Fitting a helical minibinder to the VapC45 PIN-like domain

How does a small protein hold on to a surface that is both greasy and charged? Our site, on the VapC45 PIN-like domain-containing protein from Cyanophyceae, mixes aromatic and aliphatic side chains with several lysines. A partner has to cover the nonpolar parts while accommodating charges that are comfortable in water.

Here is the target: MSQEETTVFFLDENLLGKQIAESLKASGVRVEMLSDHFPKQTPDVEWLAEVGRRGWLVLSRDTSVGINIPEAIQVAQGNVKMFALVMGNAPRAELMRDIVNAIPKMERFAQSHPAPFIAKVYPLGKVKKWQDRNKLMKTLRQFAP

And here is the starting binder, 63 residues in three helices: MTKEEYEILKKIFNFMFKNDEELYKGMSPEEEQIFQDTADALFLLLYKYLKETGNDDFEKLFQ

This is the structural model for those sequences.
Amino acid sequence: MSQEETTVFFLDENLLGKQIAESLKASGVRVEMLSDHFPKQTPDVEWLAEVGRRGWLVLSRDTSVGINIPEAIQVAQGNVKMFALVMGNAPRAELMRDIVNAIPKMERFAQSHPAPFIAKVYPLGKVKKWQDRNKLMKTLRQFAP
Amino acid sequence: MTKEEYEILKKIFNFMFKNDEELYKGMSPEEEQIFQDTADALFLLLYKYLKETGNDDFEKLFQ
């Protein structure tokens, strides 16, 4: 009997908080943390590429408005599936509730959209496409030598 | 923010949220970034208003 593929979420616990990562694990979500896999000074481009190769979904806390062109290039180069949480400053309990509600929607989105992509996650687990494969690959072609 | 301002800004946010792909067709990457930054800022203002007025039914933001 073949085993169902289990979705793995990867996060930087310095952005989302170690307590959020631990609570997600306790609720049954497969979570991997940046500090467990990469030295502290690993460039973003390097760990994004490795995470993309592993097929892990990156969960990011959007503490600024939007994602800039250099970051889009790195996501594209790493062939990464990224979900950016718009509500990164919410109290821990509220943020945890919203992430848990978003899990099945993020999994479904990831199954129906090819890497690379960046999607935004709003309260109540609303997942919104922002940068799809075609757009990210166009950005990579236009701005990479 | 007043209730009247909230209702107006909510309409603007929902227009932007629902129609973003069509609206992007005439935009440069820089204009898209400004559009997204604005939409997210509006969302956060509306979200703050609901929290400050004691309303935790955030589905209202997407009406």
């Amino acid at each position: 009997m073949s085993q169902e593929e289990t979705t793995v979420f990867f996060l930087d616990e310095n952005l989302l908080g170690k307590q959020i990562a631990e609570s997600l694990k306790a609720s049954g979500v497969r979570v991997e943390m940046l500090s467990d896999h990469f030295p502290k000074q690993t460039p973003d481009v390097e760990w994004l590429a490795e995470v993309g190769r592993r097929g892990w979904l990156v969960l990011s806390r959007d503490t600024s408005v939007g994602i800039n062109i250099p970051e889009a290039i790195q996501v594209a180069q790493g062939n990464v599936k990224m979900f950016a949480l718009v509500m990164g400053n919410a109290p821990r309990a509220e943020l945890m509730r919203d992430i848990v509600n978003a899990i099945p929607k993020m999994e479904r989105f990831a199954q129906s959209h090819p890497a690379p992509f960046i999607a935004k996650v709003y309260p109540l687990g609303k997942v919104k496409k922002w940068q799809d494969r075609n757009k990210l690959m166009k950005t990579l072609r236009q701005f990479a030598p | 923010m007043t209730k009247e301002e909230y209702e107006i800004l909510k309409k603007i946010f929902n227009f932007m949220f629902k129609n973003d792909e069509e609206l992007y067709k005439g935009m440069s990457p820089e204009e898209e970034q400004i559009f997204q930054d604005t939409a997210d800022a509006l969302f956060l203002l509306l979200y703050k208003y609901l929290k400050e007025t004691g309303n935790d039914d955030f589905e209202k933001l997407f009406q």

Nothing here comes from an experiment: every structure and every effect on binding is a computed prediction. At each step we make one or more swaps in the binder and compare the result with the best design so far.

We begin in helix 1 with F17W, which ranks better and is carried forward. Like the phenylalanine before it, Trp17 lies against the target's Tyr122 and Lys128 and makes a backbone hydrogen bond to Lys128. The larger ring may help by shifting the whole pose. The binder's Tyr24 now reaches the target's Trp130, its Gln33 meets Ile67, and its Glu59 pairs with Lys126, although its Asp40 loses some packing against Lys120.

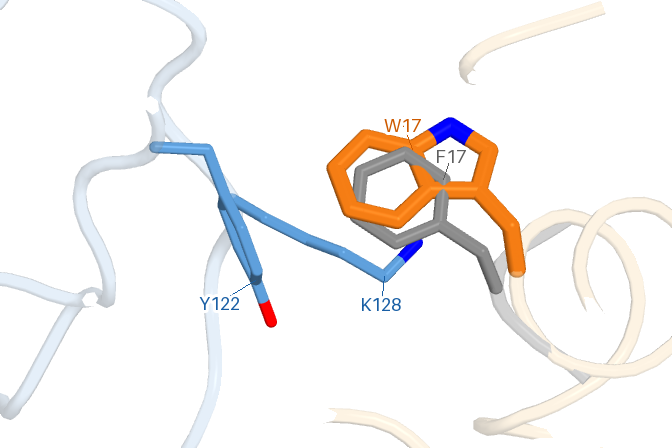
F17W beside the target's Tyr122 and Lys128, with the old side chain in gray, the new one in orange and target residues in blue. These views use one predicted model apiece and draw its polar contacts as dashes; the text goes by what most predictions agree on, which may be fewer bonds.

Next comes Y24M/Y47M/E59Q, which is predicted to weaken binding greatly. Tyr24 had leaned on the target's Trp130, Tyr47 had covered Pro123 and hydrogen-bonded to Glu94, and Glu59 had formed a salt bridge with Lys126. The variant has no reliable placement, and we cannot divide the blame among its swaps.

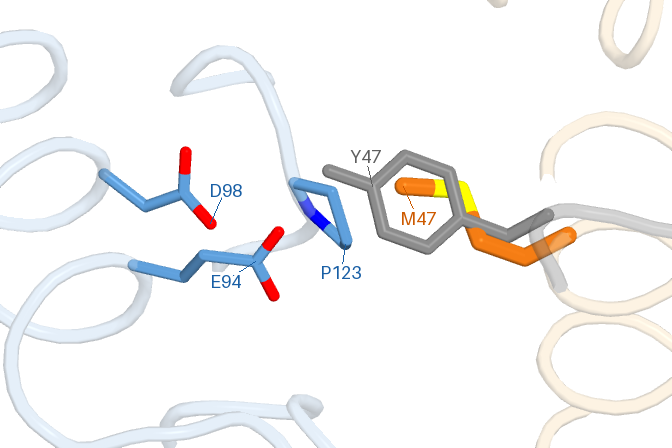
Y47M with the target's Glu94, Asp98 and Pro123.

D40E, in helix 2, ranks worse. Asp40 touches the target's Val86, forms a salt bridge with Lys120 and hydrogen-bonds to Tyr122. Glutamate, one methylene longer, keeps Val86 and Lys120 but loses the hydrogen bond and brings its charge near the target's Asp62. The binder's Tyr24 also leaves Trp130. Reach seems to matter here, even with the charge preserved.

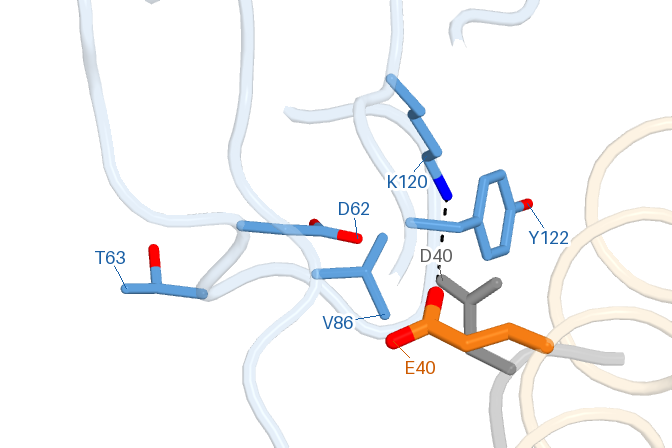
D40E among the target's Asp62, Val86, Lys120 and Tyr122.

D20S/E21V/F58I is expected to hurt badly. It removes the acids that paired with the target's Lys128 and Lys129, along with the ring that rested on Leu124. Any of these losses could explain why the model no longer settles on a binding position.

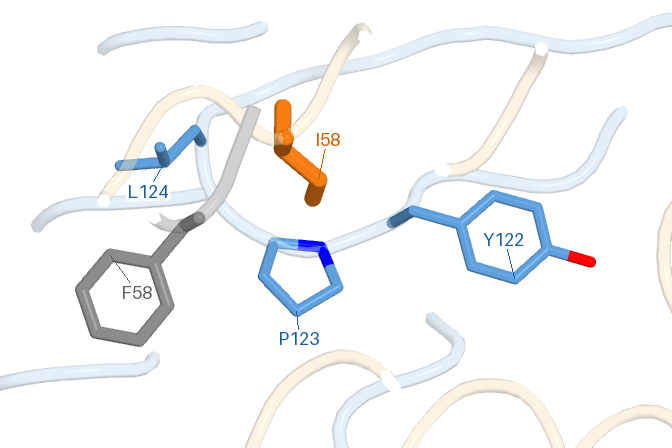
F58I near the target's Tyr122, Pro123 and Leu124.

Taken alone, E59Q ranks worse. The neutral amide gives up the salt bridge to the target's Lys126 and only grazes Leu124, while the binder's Tyr24 slips off Trp130. Since the shape hardly changes, the missing charge is a likely cause.

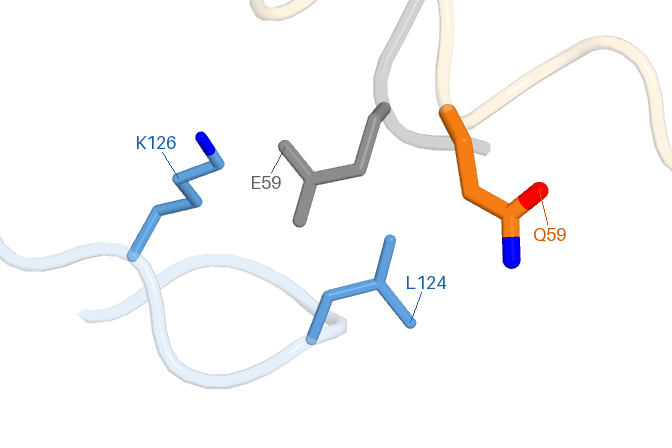
E59Q with the target's Leu124 and Lys126.

With E32M/F43D/F62W, predicted binding weakens sharply and the pose becomes uncertain. Glu32 had paired with the target's Lys135, Phe43 had covered Tyr122 and Pro123, and Phe62 had lain against Tyr122 and Lys126. Putting a carboxylate on a nonpolar patch is plausibly costly, but this step does not isolate that swap.

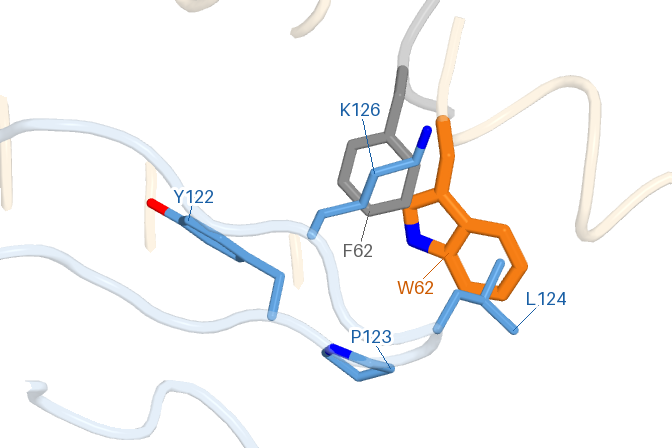
F62W, overlaid on the earlier pose, with the target's Tyr122, Pro123, Leu124 and Lys126.

D40G is expected to hurt. Glycine has no side chain to offer the target's Val86, Lys120 or Tyr122, and it tends to loosen a helix. Either could account for the lack of a dependable pose.

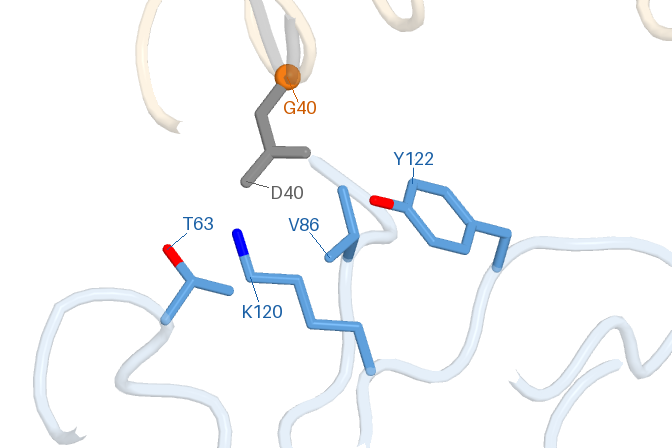
D40G, overlaid on the earlier pose, with the target's Val86, Lys120 and Tyr122.

E32L ranks worse, again without a trustworthy placement. Glutamate offered the target's Lys135 a polar, charged partner, and leucine's hydrocarbon may be a poor neighbor for that amino group.

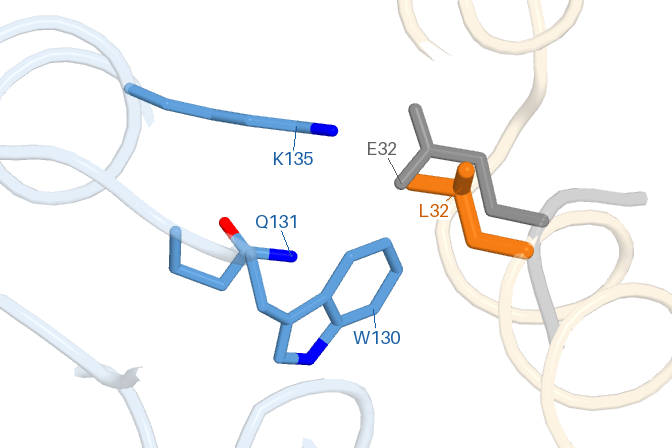
E32L near the target's Trp130, Gln131 and Lys135.

Back in helix 3, E59I is predicted to weaken binding. Isoleucine cannot pair with the target's Lys126, and the model is unsure where the binder sits. Together with the glutamine result, this suggests that an acid suits position 59.

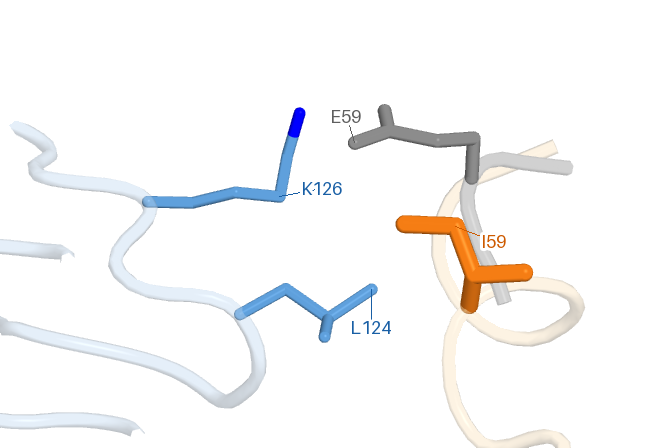
E59I beside the target's Leu124 and Lys126.

Q36E/D40E/F43S ranks far worse and yields no convincing complex. It puts a charge where Gln36 met the target's Ile67 and Trp130, lengthens the acid facing Lys120, and strips the ring from Tyr122 and Pro123. D40E alone already ranked worse. The other swaps presumably add to that, in shares we cannot tell.

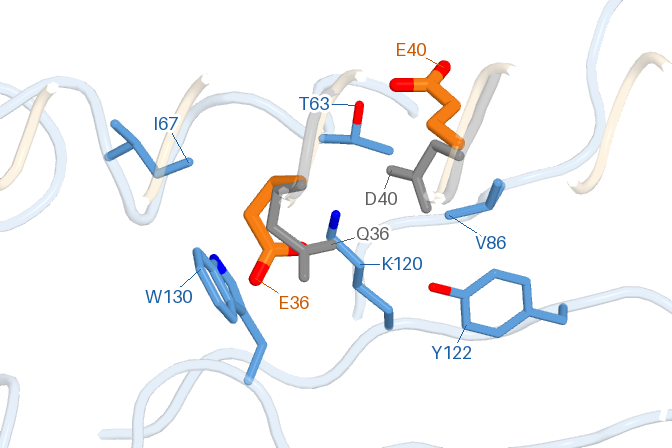
Q36E/D40E, overlaid on the earlier pose, with the target's Ile67, Val86, Lys120, Tyr122 and Trp130.

E32R is expected to hurt a great deal. It replaces the acid facing the target's Lys135 with a positive charge, and no clear pose survives. Repulsion would explain why arginine fares even worse than leucine.

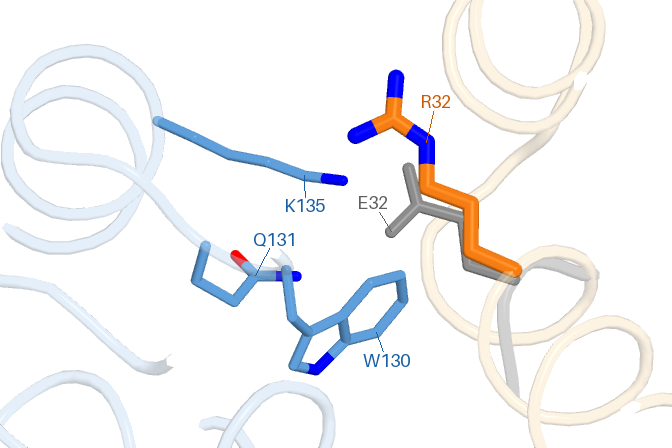
E32R, overlaid on the earlier pose, with the target's Trp130, Gln131 and Lys135.

D40F ranks far worse, with the binder's placement in doubt. A phenyl ring can make neither the salt bridge to the target's Lys120 nor the hydrogen bond to Tyr122, and it probably crowds the site. A longer acid, no side chain and an aromatic ring have all fallen short of aspartate.

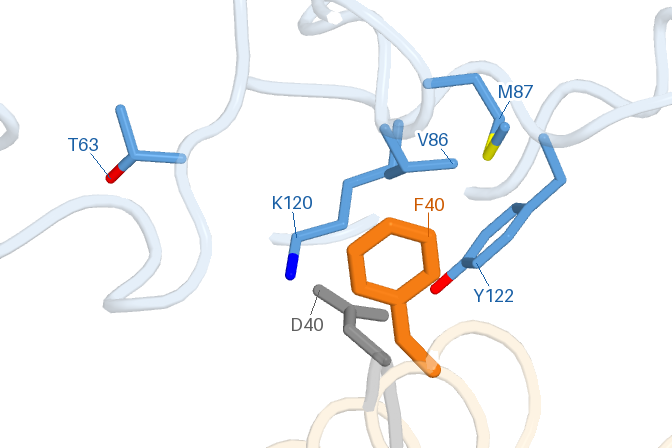
D40F among the target's Val86, Met87, Lys120 and Tyr122.

D20N is predicted to weaken binding. Asparagine nearly matches aspartate in shape but cannot form its salt bridge with the target's Lys128. The pose becomes unreliable, which points to the charge as the useful feature.

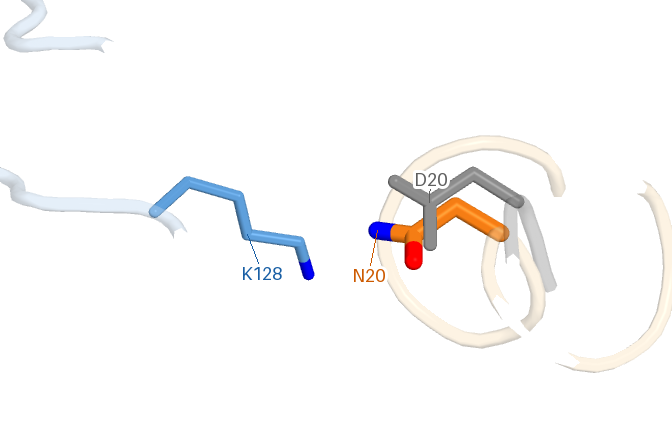
D20N next to the target's Lys128.

Now take A39I, which is predicted to strengthen binding greatly and joins Trp17 in the best design so far. Alanine had no lasting contact with the target, and isoleucine only brushes Tyr122. The gains appear farther along helix 2, where the binder's Phe43 reaches the target's Lys126, Leu44 reaches Pro123, and Tyr47 reaches Leu124. The added bulk may seat the helix more snugly, so that its neighbors do the work.

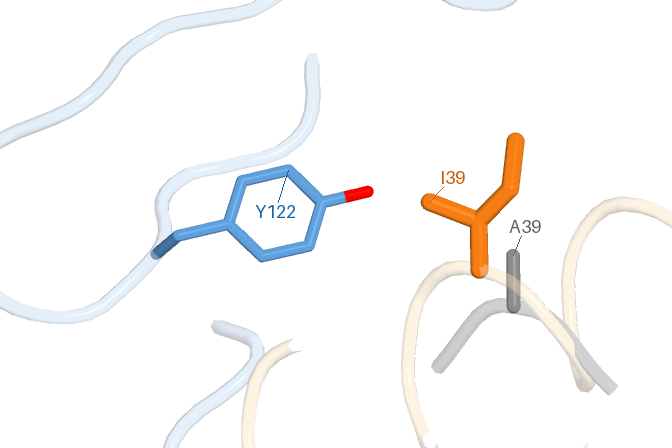
A39I beside the target's Tyr122.

L44N ranks far worse. Leucine had nestled against the target's Met87 and Pro123, whose nonpolar side chains offer an amide little to replace the water it would shed. That mismatch may be why no credible pose emerges.

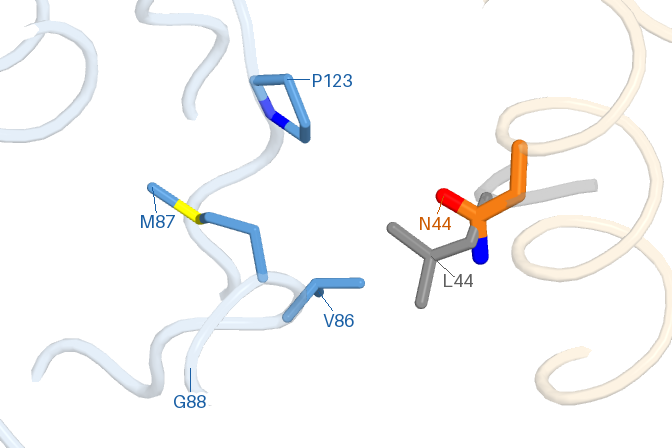
L44N with the target's Val86, Met87, Gly88 and Pro123.

D37S is expected to hurt considerably. Asp37 has no persistent target contact at this stage, and serine actually gains a hydrogen bond to the backbone of the target's Ser64. But the binder's Phe43 loses Lys126 and its Leu44 loses Pro123. The new bond seems to come at the price of a poorer fit along the helix.

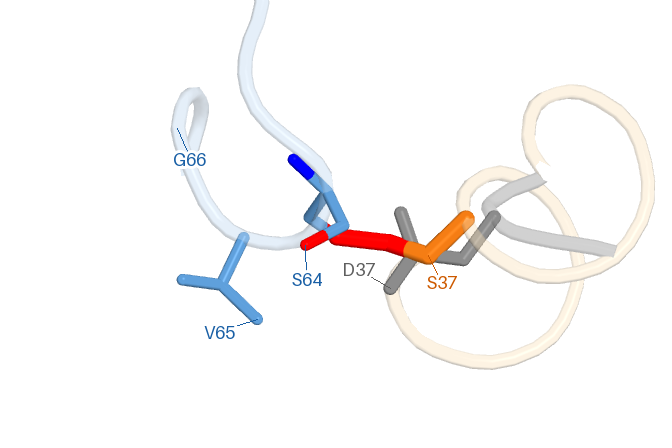
D37S by the target's Ser64, Val65 and Gly66.

Q36K ranks far worse. Lysine keeps glutamine's contact with the target's Trp130 and adds a hydrogen bond to that residue's backbone. The binder's Gln33 also bonds to the backbone of Ile67, and its Glu59 meets Leu124. Yet the packing that Phe43, Leu44 and Tyr47 gained with Ile39 disappears. Again, extra hydrogen bonds apparently fail to repay lost packing, and a positive charge near the target's Lys120 may add to the cost.

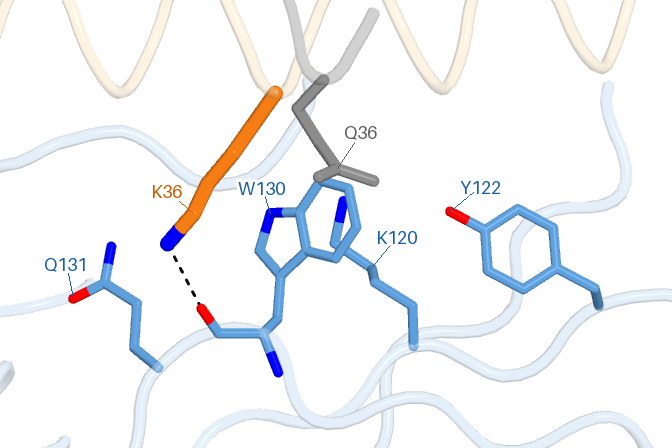
Q36K with the target's Lys120, Tyr122, Trp130 and Gln131.

E32Q/L46N/L50S is expected to help, and all three swaps are carried forward. Gln32 gives up the salt bridge to the target's Lys135, and positions 46 and 50 make no regular target contact before or after. The binder's Asp40 regains its packing against Lys120, while Glu59 trades its salt bridge with Lys126 for contact with Leu124. These contacts do not clearly explain the gain, and no single swap can claim it. Evidently neither salt bridge is indispensable in this setting, so position 32 may simply need to be polar without being positive.

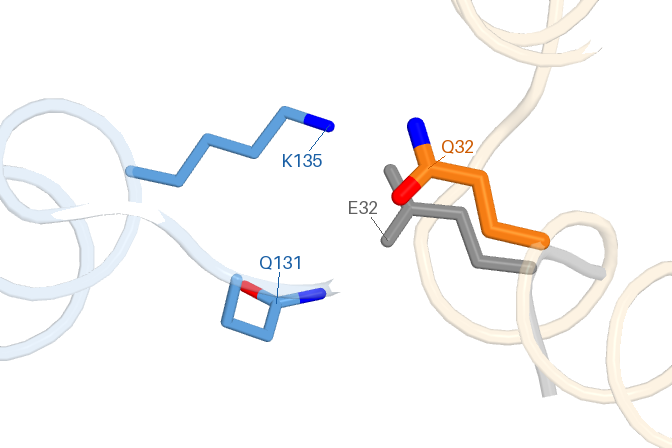
E32Q near the target's Gln131 and Lys135.

N14E/F15I/Y24I ranks worse. Positions 14 and 15 stay clear of the target in both versions, and Ile24 loses only tyrosine's light touch on the target's Trp130. The contacts explain little here, though the binder's own fold may be affected.

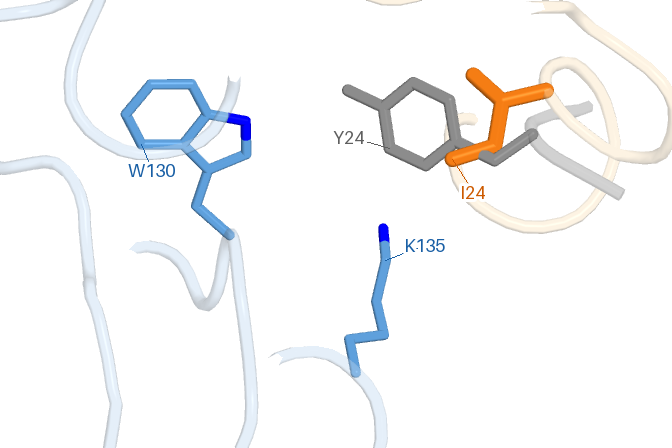
Y24I with the target's Trp130 and Lys135.

The best design overall therefore carries F17W/E32Q/A39I/L46N/L50S. It ranks far better than the start, and its interface is predicted with confidence.

Its sequence is: MTKEEYEILKKIFNFMWKNDEELYKGMSPEEQQIFQDTIDALFLLNYKYSKETGNDDFEKLFQ

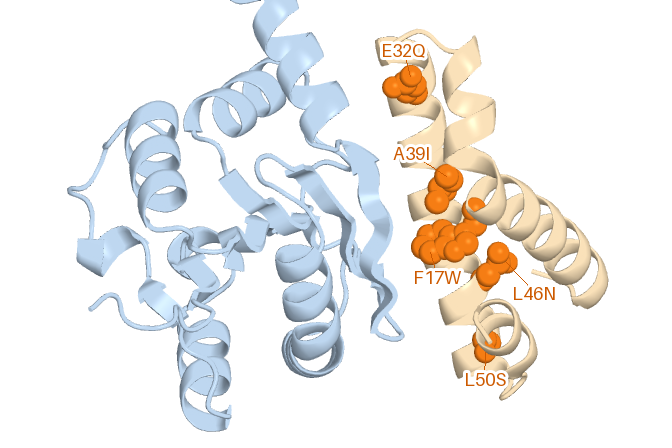
The final complex, with the target in pale blue, the binder in pale orange and the side chains that differ from the start as orange spheres.

So what does this target want? The predictions favor broad nonpolar coverage of its Tyr122, Pro123, Leu124 and Lys126. The binder supplies that with Trp17, Phe43, Leu44 and Tyr47, seemingly helped into place by Ile39, while Phe58 and Phe62 close over Leu124. Of these, single swaps support only the large ring at 17, the bulk at 39 and the nonpolar side chain at 44.

Around that patch, the predictions favor well-placed acids on the binder: a short aspartate at 40 for the target's Lys120 and Tyr122, and another at 20 for Lys128. Glu21 pairs with the target's Lys129 and Lys51 with Glu94, though neither was tested alone. Gln36 against the target's Trp130 is worth keeping, as are Asp37 and Glu59, even without a lasting salt bridge. The things to avoid are a positive charge at binder position 32 or 36, a greasy side chain at 32 or 59, a polar one at 44, and any new hydrogen bond that costs helix 2 its packing.